Replacements in a minibinder designed against a Vibrio GGDEF family protein

The target was a GGDEF family protein from Vibrio, possibly a single domain of it, with the sequence: MNFFKWSEDFEVGIDSIDHQHKKLVELINRYGEEIKENEIKEIQKTLSDLSNYSIYHFAEEEGIMARSGIPEEHIKKHRCEHENFISSIGSIVDSSSRLNESQLSQLFDFLVNWLATHILCCDKRMVKQISLIKDGLEPNSDFFDEEFEYNKAIDILQSSLF

The starting binder had the sequence: NEEEEEDEEEEFELKMLILVLHMVKEFIEFISDSLTEEQIEFLIELLKMLKKKAKKKMKKNKKFRDLFEKIIKIIEEIIKILKEILKKKRKKKQ

In silico complex, binder last:
């Protein structure tokens, strides 16, 4: 298990969102420590807290997008992705008491990878679009300004599929 | 009992695959402009293989039909997105 190591690279530039991202990192890493210590009751509570805090955090992101003038079509897409995550993770969390250590670790590794991807690909793009709107520039459909290597995408896909 | 334990393990693996496929879908949409035609074609082939495996397993094991249907649907959505990206890239080349 590789714990989430926070760095300045994850800061998106909105204080409330950066604070919420750090809180999500804290919850994920706490879950990882509880797996190592075999603290089953704490694991269930921490995963529930993570799910509930994710719902709160996603609502905050969506609210900022709406107030900042991001087109509704983009907000709906982002919200759909949030809803798919919450629904899917909730299904696994509900059965978490029956998971063995290997399965709990697989979920931990996914959560670390998901949060890193969410911050770097989704939330940084959101903040950049907001900045363009404030400067009187039109948002465009291609917001991805962070270099993201194809090899990283393939590694994630192959590791997850095969 | 051993049958219930095997079913719970399979259910977990299918639910994890659903999570992973949702993340892959979002990821592909965000990197769409940086994908080459060769990379897109490779991704489509991988996803077609996974879809074929999921359909075969669904026919043999009817217990988790709903989970398999979700997996197949997400795979089809990702393939559709990749084909649209590929069509746009070929059009720009002309």
């Amino acid at each position: 298990m590789n714990f989430f190591k926070w760095s300045e690279d994850f800061e998106v530039g909105i204080d409330s969102i950066d604070h919420q991202h750090k809180k999500l990192v804290e919850l994920i890493n706490r879950y990882g420590e509880e797996i190592k210590e075999n603290e089953i009751k704490e694991i269930q509570k921490t995963l529930s807290d993570l799910s509930n805090y994710s719902i709160y955090h996603f609502a905050e992101e969506e609210g900022i997008m709406a107030r900042s003038g991001i087109p509704e079509e983009h907000i709906k897409k982002h919200r759909c992705e949030h809803e798919n995550f919450i629904s899917s993770i909730g299904s696994i969390v509900d059965s978490s008491s029956r998971l063995n250590e290997s399965q709990l670790s697989q979920l931990f590794d996914f959560l670390v990878n998901w949060l890193a991807t969410h911050i770097l690909c989704c939330d940084k793009r959101m903040v950049k679009q907001i900045s363009l709107i404030k400067d009187g520039l039109e948002p465009n459909s291609d917001f991805f300004d962070e270099e993201f290597e194809y090899n990283k995408a393939i590694d994630i896909l192959q590791s997850s599929l095969f | 009992n051993e049958e219930e334990e095997e079913d719970e393990e399979e259910e977990f693996e299918l639910k994890m695959l659903i999570l992973v496929l949702h993340m892959v879908k979002e990821f592909i949409e965000f990197i769409s402009d940086s994908l080459t035609e060769e990379q897109i074609e490779f991704l489509i082939e991988l996803l077609k293989m996974l879809k074929k495996k999921a359909k075969k397993k669904m026919k043999k094991n009817k217990k988790f039909r709903d989970l398999f249907e979700k997996i197949i649907k997400i795979i089809e959505e990702i393939i559709k997105i990749l084909k649209e990206i590929l069509k746009k890239k070929r059009k720009k080349k002309q």

All structures and changes in binding were computed predictions, not laboratory measurements.

The predicted outcome of K15F+L17P, made on the starting binder, was a large loss of binding. Binder K15 had hydrogen-bonded to target S91 and lain against I92, while L17 only grazed target S160. The variant could not be placed reliably. Proline probably disrupted the first helix, although its effect was not separated from that of the phenylalanine.

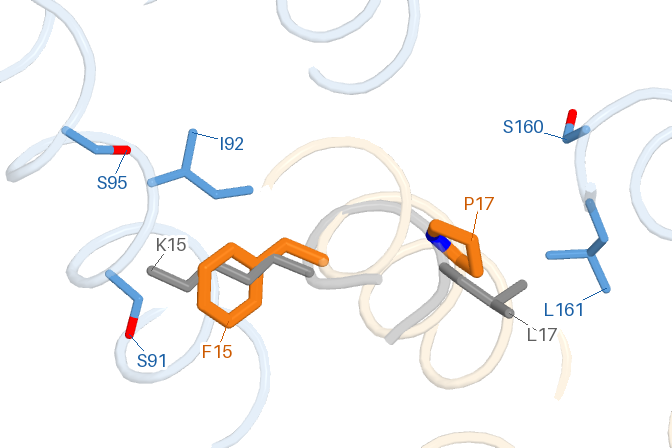
K15F+L17P near target S91, I92 and S160, with old side chains gray, new ones orange and target residues blue. The close-ups each come from a single predicted structure, whose polar contacts are dashed; the discussion ignores those that don't recur across predictions.

When E13K+M16I+D33K was introduced, the model gave looser binding. Binder M16 had spanned target I92, L107 and F110, whereas the shorter, branched isoleucine reached only I92. K13 made no lasting contact, and K33 gained a salt bridge to target D142. The lost hydrophobic contact plausibly outweighed that gain.

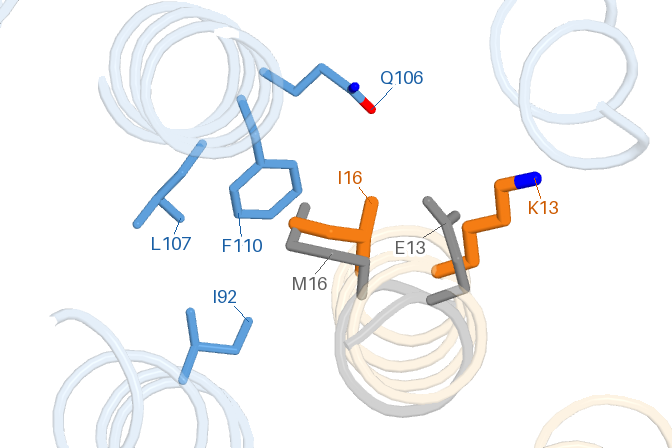
M16I and E13K, with target I92, L107 and F110.

For M23S+F30Y+D33S, predicted binding was essentially unaffected. Serine largely gave up the contact of binder M23 with target F110 and W114. Y30 stayed against target R125 and hydrogen-bonded to H78, while S33 remained free. Loss and gain may have cancelled, and the starting binder remained the current lead.

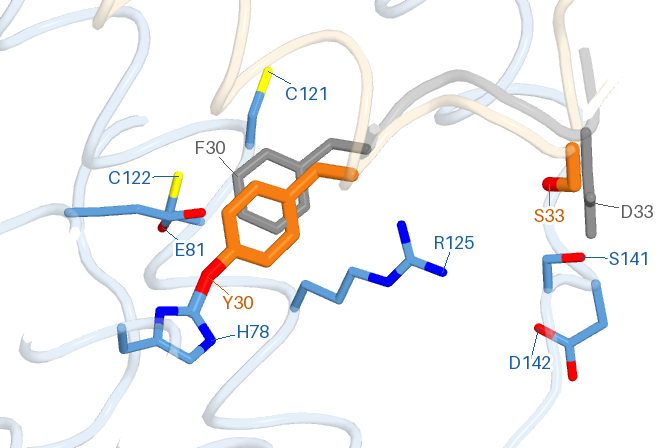
F30Y and D33S, with target H78, C122 and R125.

The computed outcome of M16E+F30I was a severe loss of binding. No dependable complex emerged. Binder F30 had rested on target C121 and R125, but the likelier cause was a carboxylate at position 16, facing the hydrophobic target residues I92, L107 and F110.

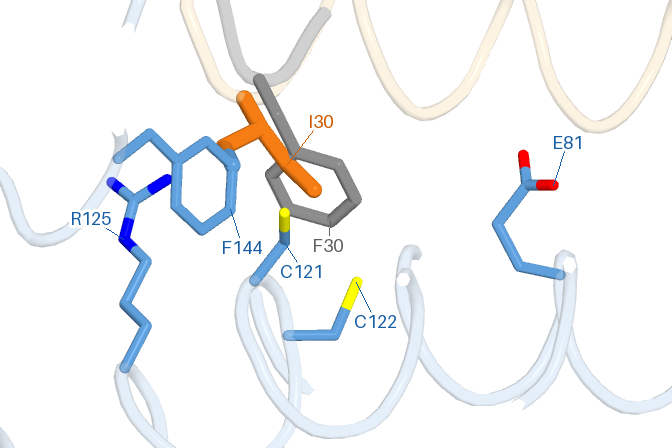
F30I beside target C121 and R125.

Introducing V20A+L46T left modelled binding steady. Alanine only brushed target F110, which binder V20 had contacted, and position 46 in the second helix moved from target Q158 to L157. Smaller, uncharged side chains seemed tolerable at both sites.

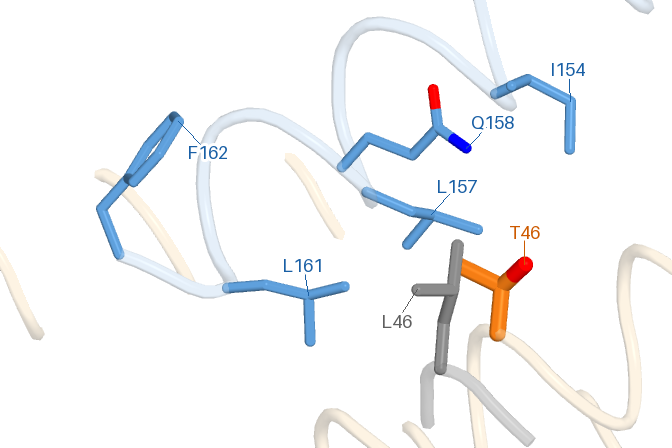
L46T beside target L157 and Q158.

With E13V+D33Q+K53R, predicted binding was little changed. Binder V13 stayed clear of the target, Q33 skimmed target D142, and R53 lay more fully against target F162 than lysine had. The salt bridge from binder E8 to target R98 disappeared, suggesting that it was dispensable.

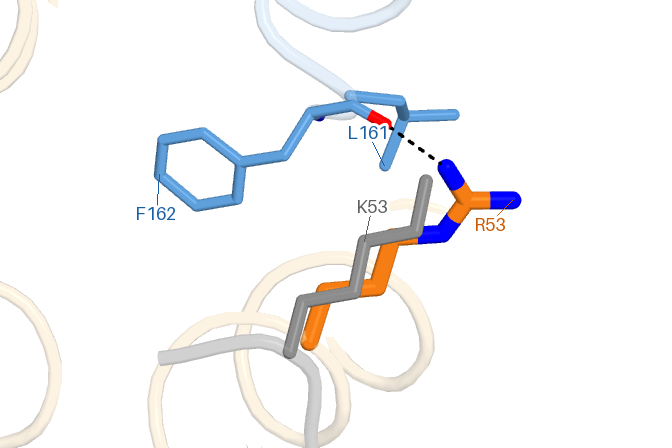
K53R beside target L161 and F162.

The predicted outcome of F12L+F27H+L50K was a loss of binding. Leucine kept the contacts of binder F12 with target I92 and Q103 but not L99 and Q106. H27 moved from target T117 to C121, and K50 traded hydrophobic contact with target L161 for nearby hydrogen bonds. The binder shifted, pulling M16 and L19 off target I92, which may explain the loss.

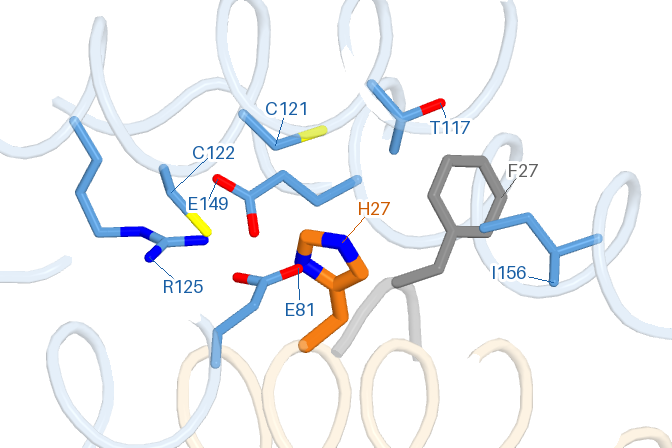
F27H among target T117, C121 and E149.

When K15L+E26G+F42R was introduced, computed binding held steady. Binder L15 still lay against target S91 and I92, without the hydrogen bond. Glycine removed a negative charge near target E81, while arginine gave up most of the contact of binder F42 with target I154. None of these replacements was retained.

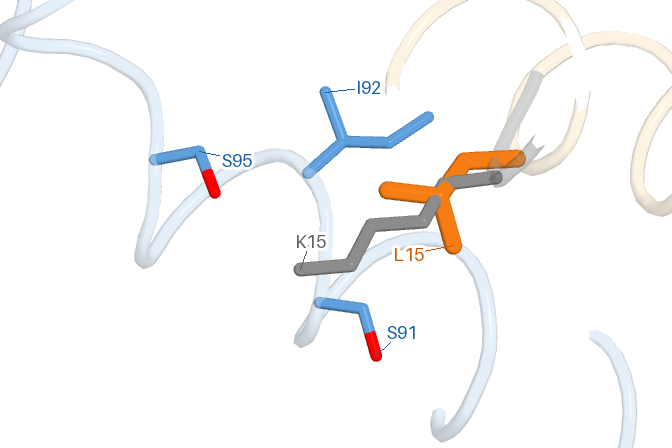
K15L beside target S91, I92 and S95.

For H22N+E26A, predicted binding was about the same. Binder N22 remained against target N84 and added a hydrogen bond to S88, and A26 touched target E81 without the glutamate's like charge. Neither apparent advantage produced a net gain.

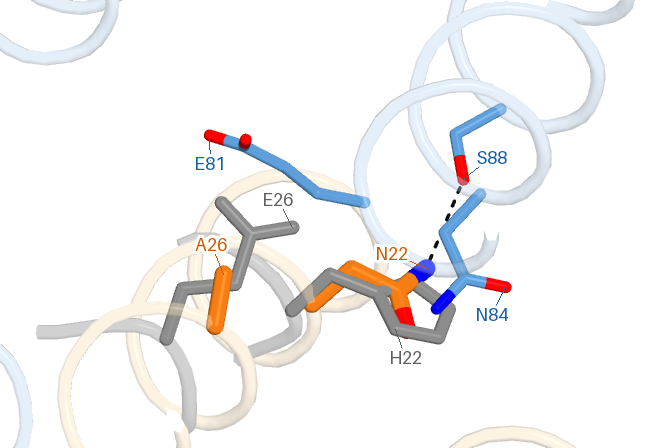
H22N+E26A near target E81, N84 and S88.

The modelled outcome of K15M+F30D+Q39K was no real change in binding. Binder M15 kept the nonpolar contacts of lysine, D30 formed a salt bridge with target R125, and K39 formed another with target E147. Exposed ion pairs often contribute little, and binder M16 also lost touch with target I92. Position 30 apparently did not need a ring.

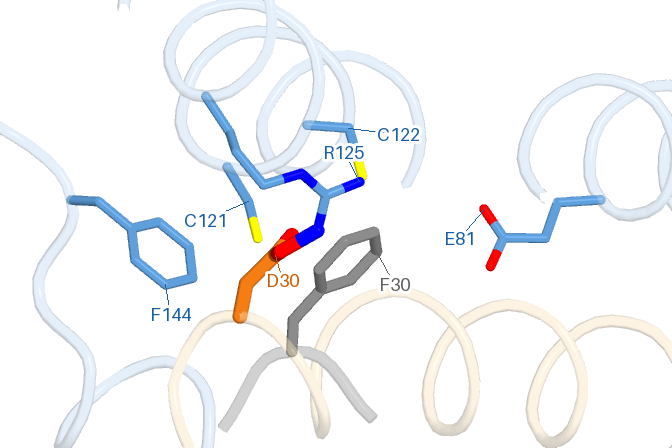
F30D beside target C121 and R125.

Introducing L21Y+E26N also gave steady predicted binding. Binder L21 had made no consistent contact, whereas tyrosine reached target L157 and hydrogen-bonded to S160. N26 rested on target E81. The contacts did not explain why this broader interface brought no benefit.

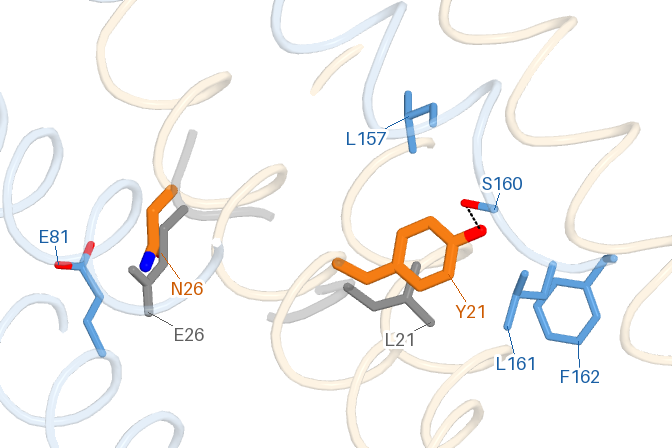
L21Y+E26N with target E81, L157 and S160.

With F12Y+E26Y, predicted binding suffered badly. The model found no convincing arrangement. Binder F12 had sat among target I92, L99, Q103 and Q106, where an added hydroxyl might be hard to accommodate. Alternatively, tyrosine may have been too bulky beside target E81, where smaller replacements of binder E26 had been tolerated.

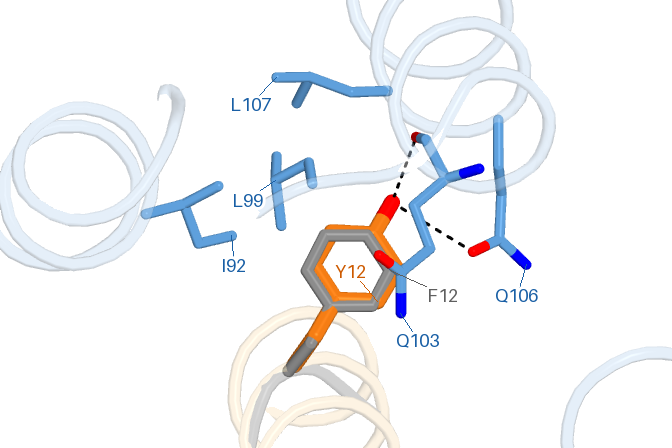
F12Y among target I92, L99, Q103 and Q106.

The predicted outcome of F27L+E29S+F30N was a large gain in binding. Binder F27 had contacted target T117, whereas leucine also reached C121, E149, K152 and A153. Serine removed a negative charge near target E81, and N30 remained against target R125. Binder M23 left target F110 and, with V24, engaged I156. Shedding the rings may have let the helix settle closer, though no replacement was tested alone. This variant became the current lead.

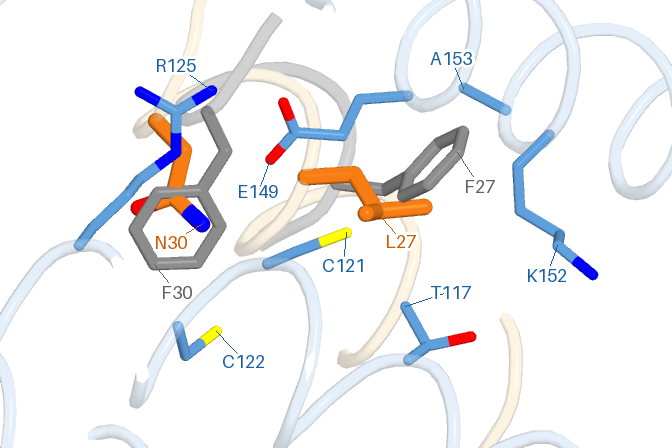
F27L and F30N with target T117, R125, E149 and A153.

When L19V+L47D was introduced into the new lead, modelled binding became far looser. No trustworthy complex was obtained. Binder L19 had contacted target F85, S88, I89, I92 and F110, and L47 had covered target L157. Aspartate against that leucine was a plausible cause, as was the poor helix propensity of valine.

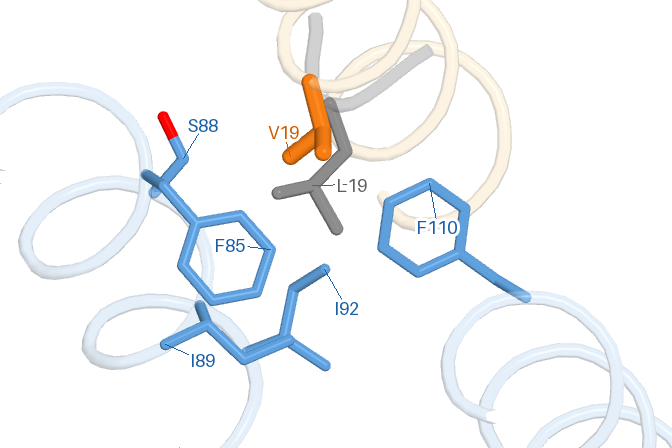
L19V laid onto the earlier design's pose, with target F85, I89, I92 and F110.

For L19A+V20K, predicted binding improved. Of the leucine's partners, binder A19 kept only target F110. K20 preserved the valine's contacts with target F110 and I156, presumably through its aliphatic stem. Binder H22 gained a hydrogen bond to target N84, and V24 reached A153, perhaps because the helix seated more closely. Lost bulk at position 19 was therefore unlikely to explain the preceding result by itself. Both replacements entered the current lead.

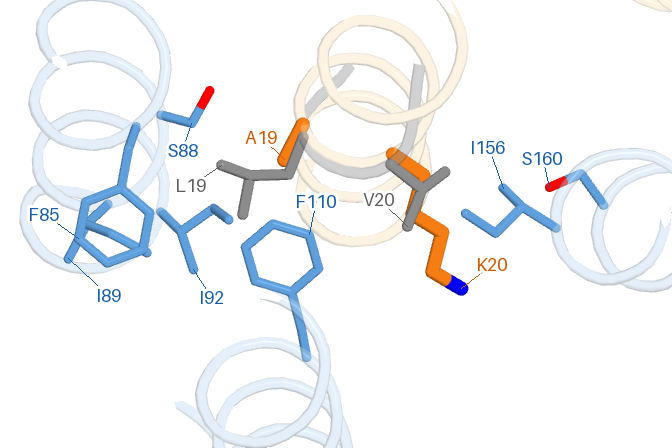
L19A+V20K with target I92, F110 and I156.

The computed outcome of K15M+K48R was no real change in binding. Binder M15 stayed against target S91 and I92 but lost the lysine's hydrogen bond to the S91 backbone, which again seemed inessential. Position 48 did not engage the target with either residue.

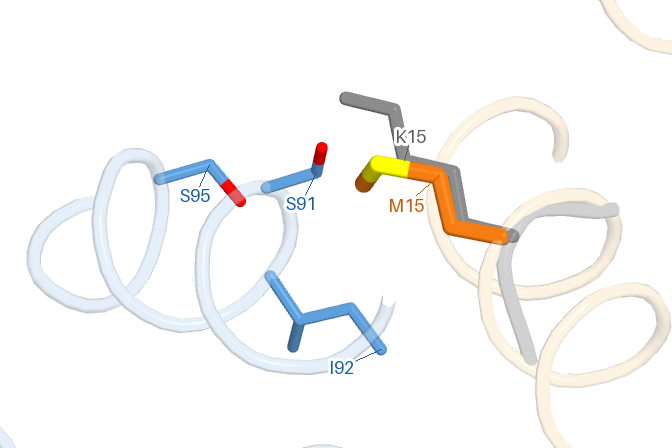
K15M beside target S91 and I92.

Introducing H22K+S32A+F42Y left predicted binding steady. Binder K22 kept contact with target N84 but lost the hydrogen bond, and position 32 stayed off the interface. Y42 remained on target I154 and hydrogen-bonded to Q158, while binder L46 lost contact with both, suggesting an even exchange.

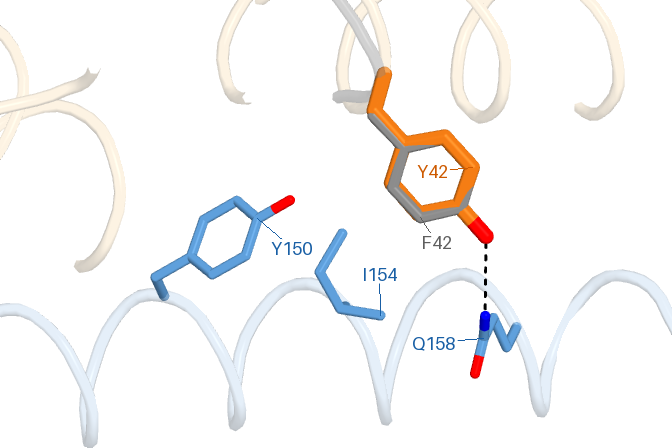
F42Y beside target Y150, I154 and Q158.

With E8K+K15Y+L46D, predicted binding suffered. Binder position 8 only grazed target Q103 before and after. Y15 lost target I92 and the hydrogen bond to S91, reaching S95 instead. D46 hydrogen-bonded to target Q158 but left I154 and put a charge against L157. Since threonine had been tolerated there, charge was a likelier problem than size, although the tyrosine may also have contributed.

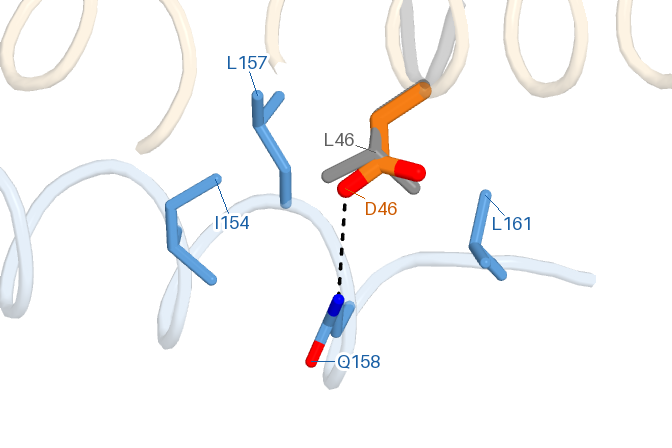
L46D beside target I154, L157 and Q158.

The best design carried L19A+V20K+F27L+E29S+F30N and was predicted to bind far better than the starting binder, with a confidently modelled interface. Its sequence was: NEEEEEDEEEEFELKMLIAKLHMVKELISNISDSLTEEQIEFLIELLKMLKKKAKKKMKKNKKFRDLFEKIIKIIEEIIKILKEILKKKRKKKQ

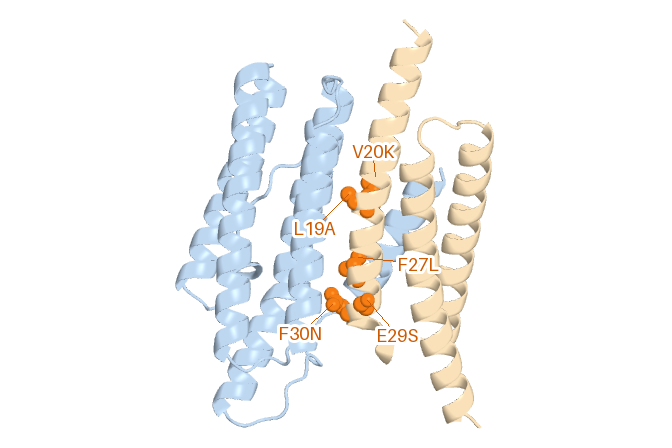
The final complex, with the target pale blue, the binder pale orange and side chains that differ from the start as orange spheres.

The predictions favored hydrophobic coverage of two target surfaces. Binder F12 and M16 covered the patch around target I92, L99, L107 and F110, and every variant altering either fared worse. Binder V24, L27, I31, L35, F42, L43, L46, L47 and L50 lined the target helix from E149 to L161, with M23 bridging target W114 and I156. In the first helix, the favored combinations were alanine at 19 with lysine at 20, and leucine at 27 with small polar residues at 29 and 30. Position 15 accepted lysine, leucine or methionine against target I92.

The predictions argued against proline within the first helix, acidic residues at binder positions 16, 46 and 47, and aromatic replacements at 15 and 26, although each was tested only alongside other changes. Extra salt bridges and hydrogen bonds at the rim were not enough to improve predicted binding.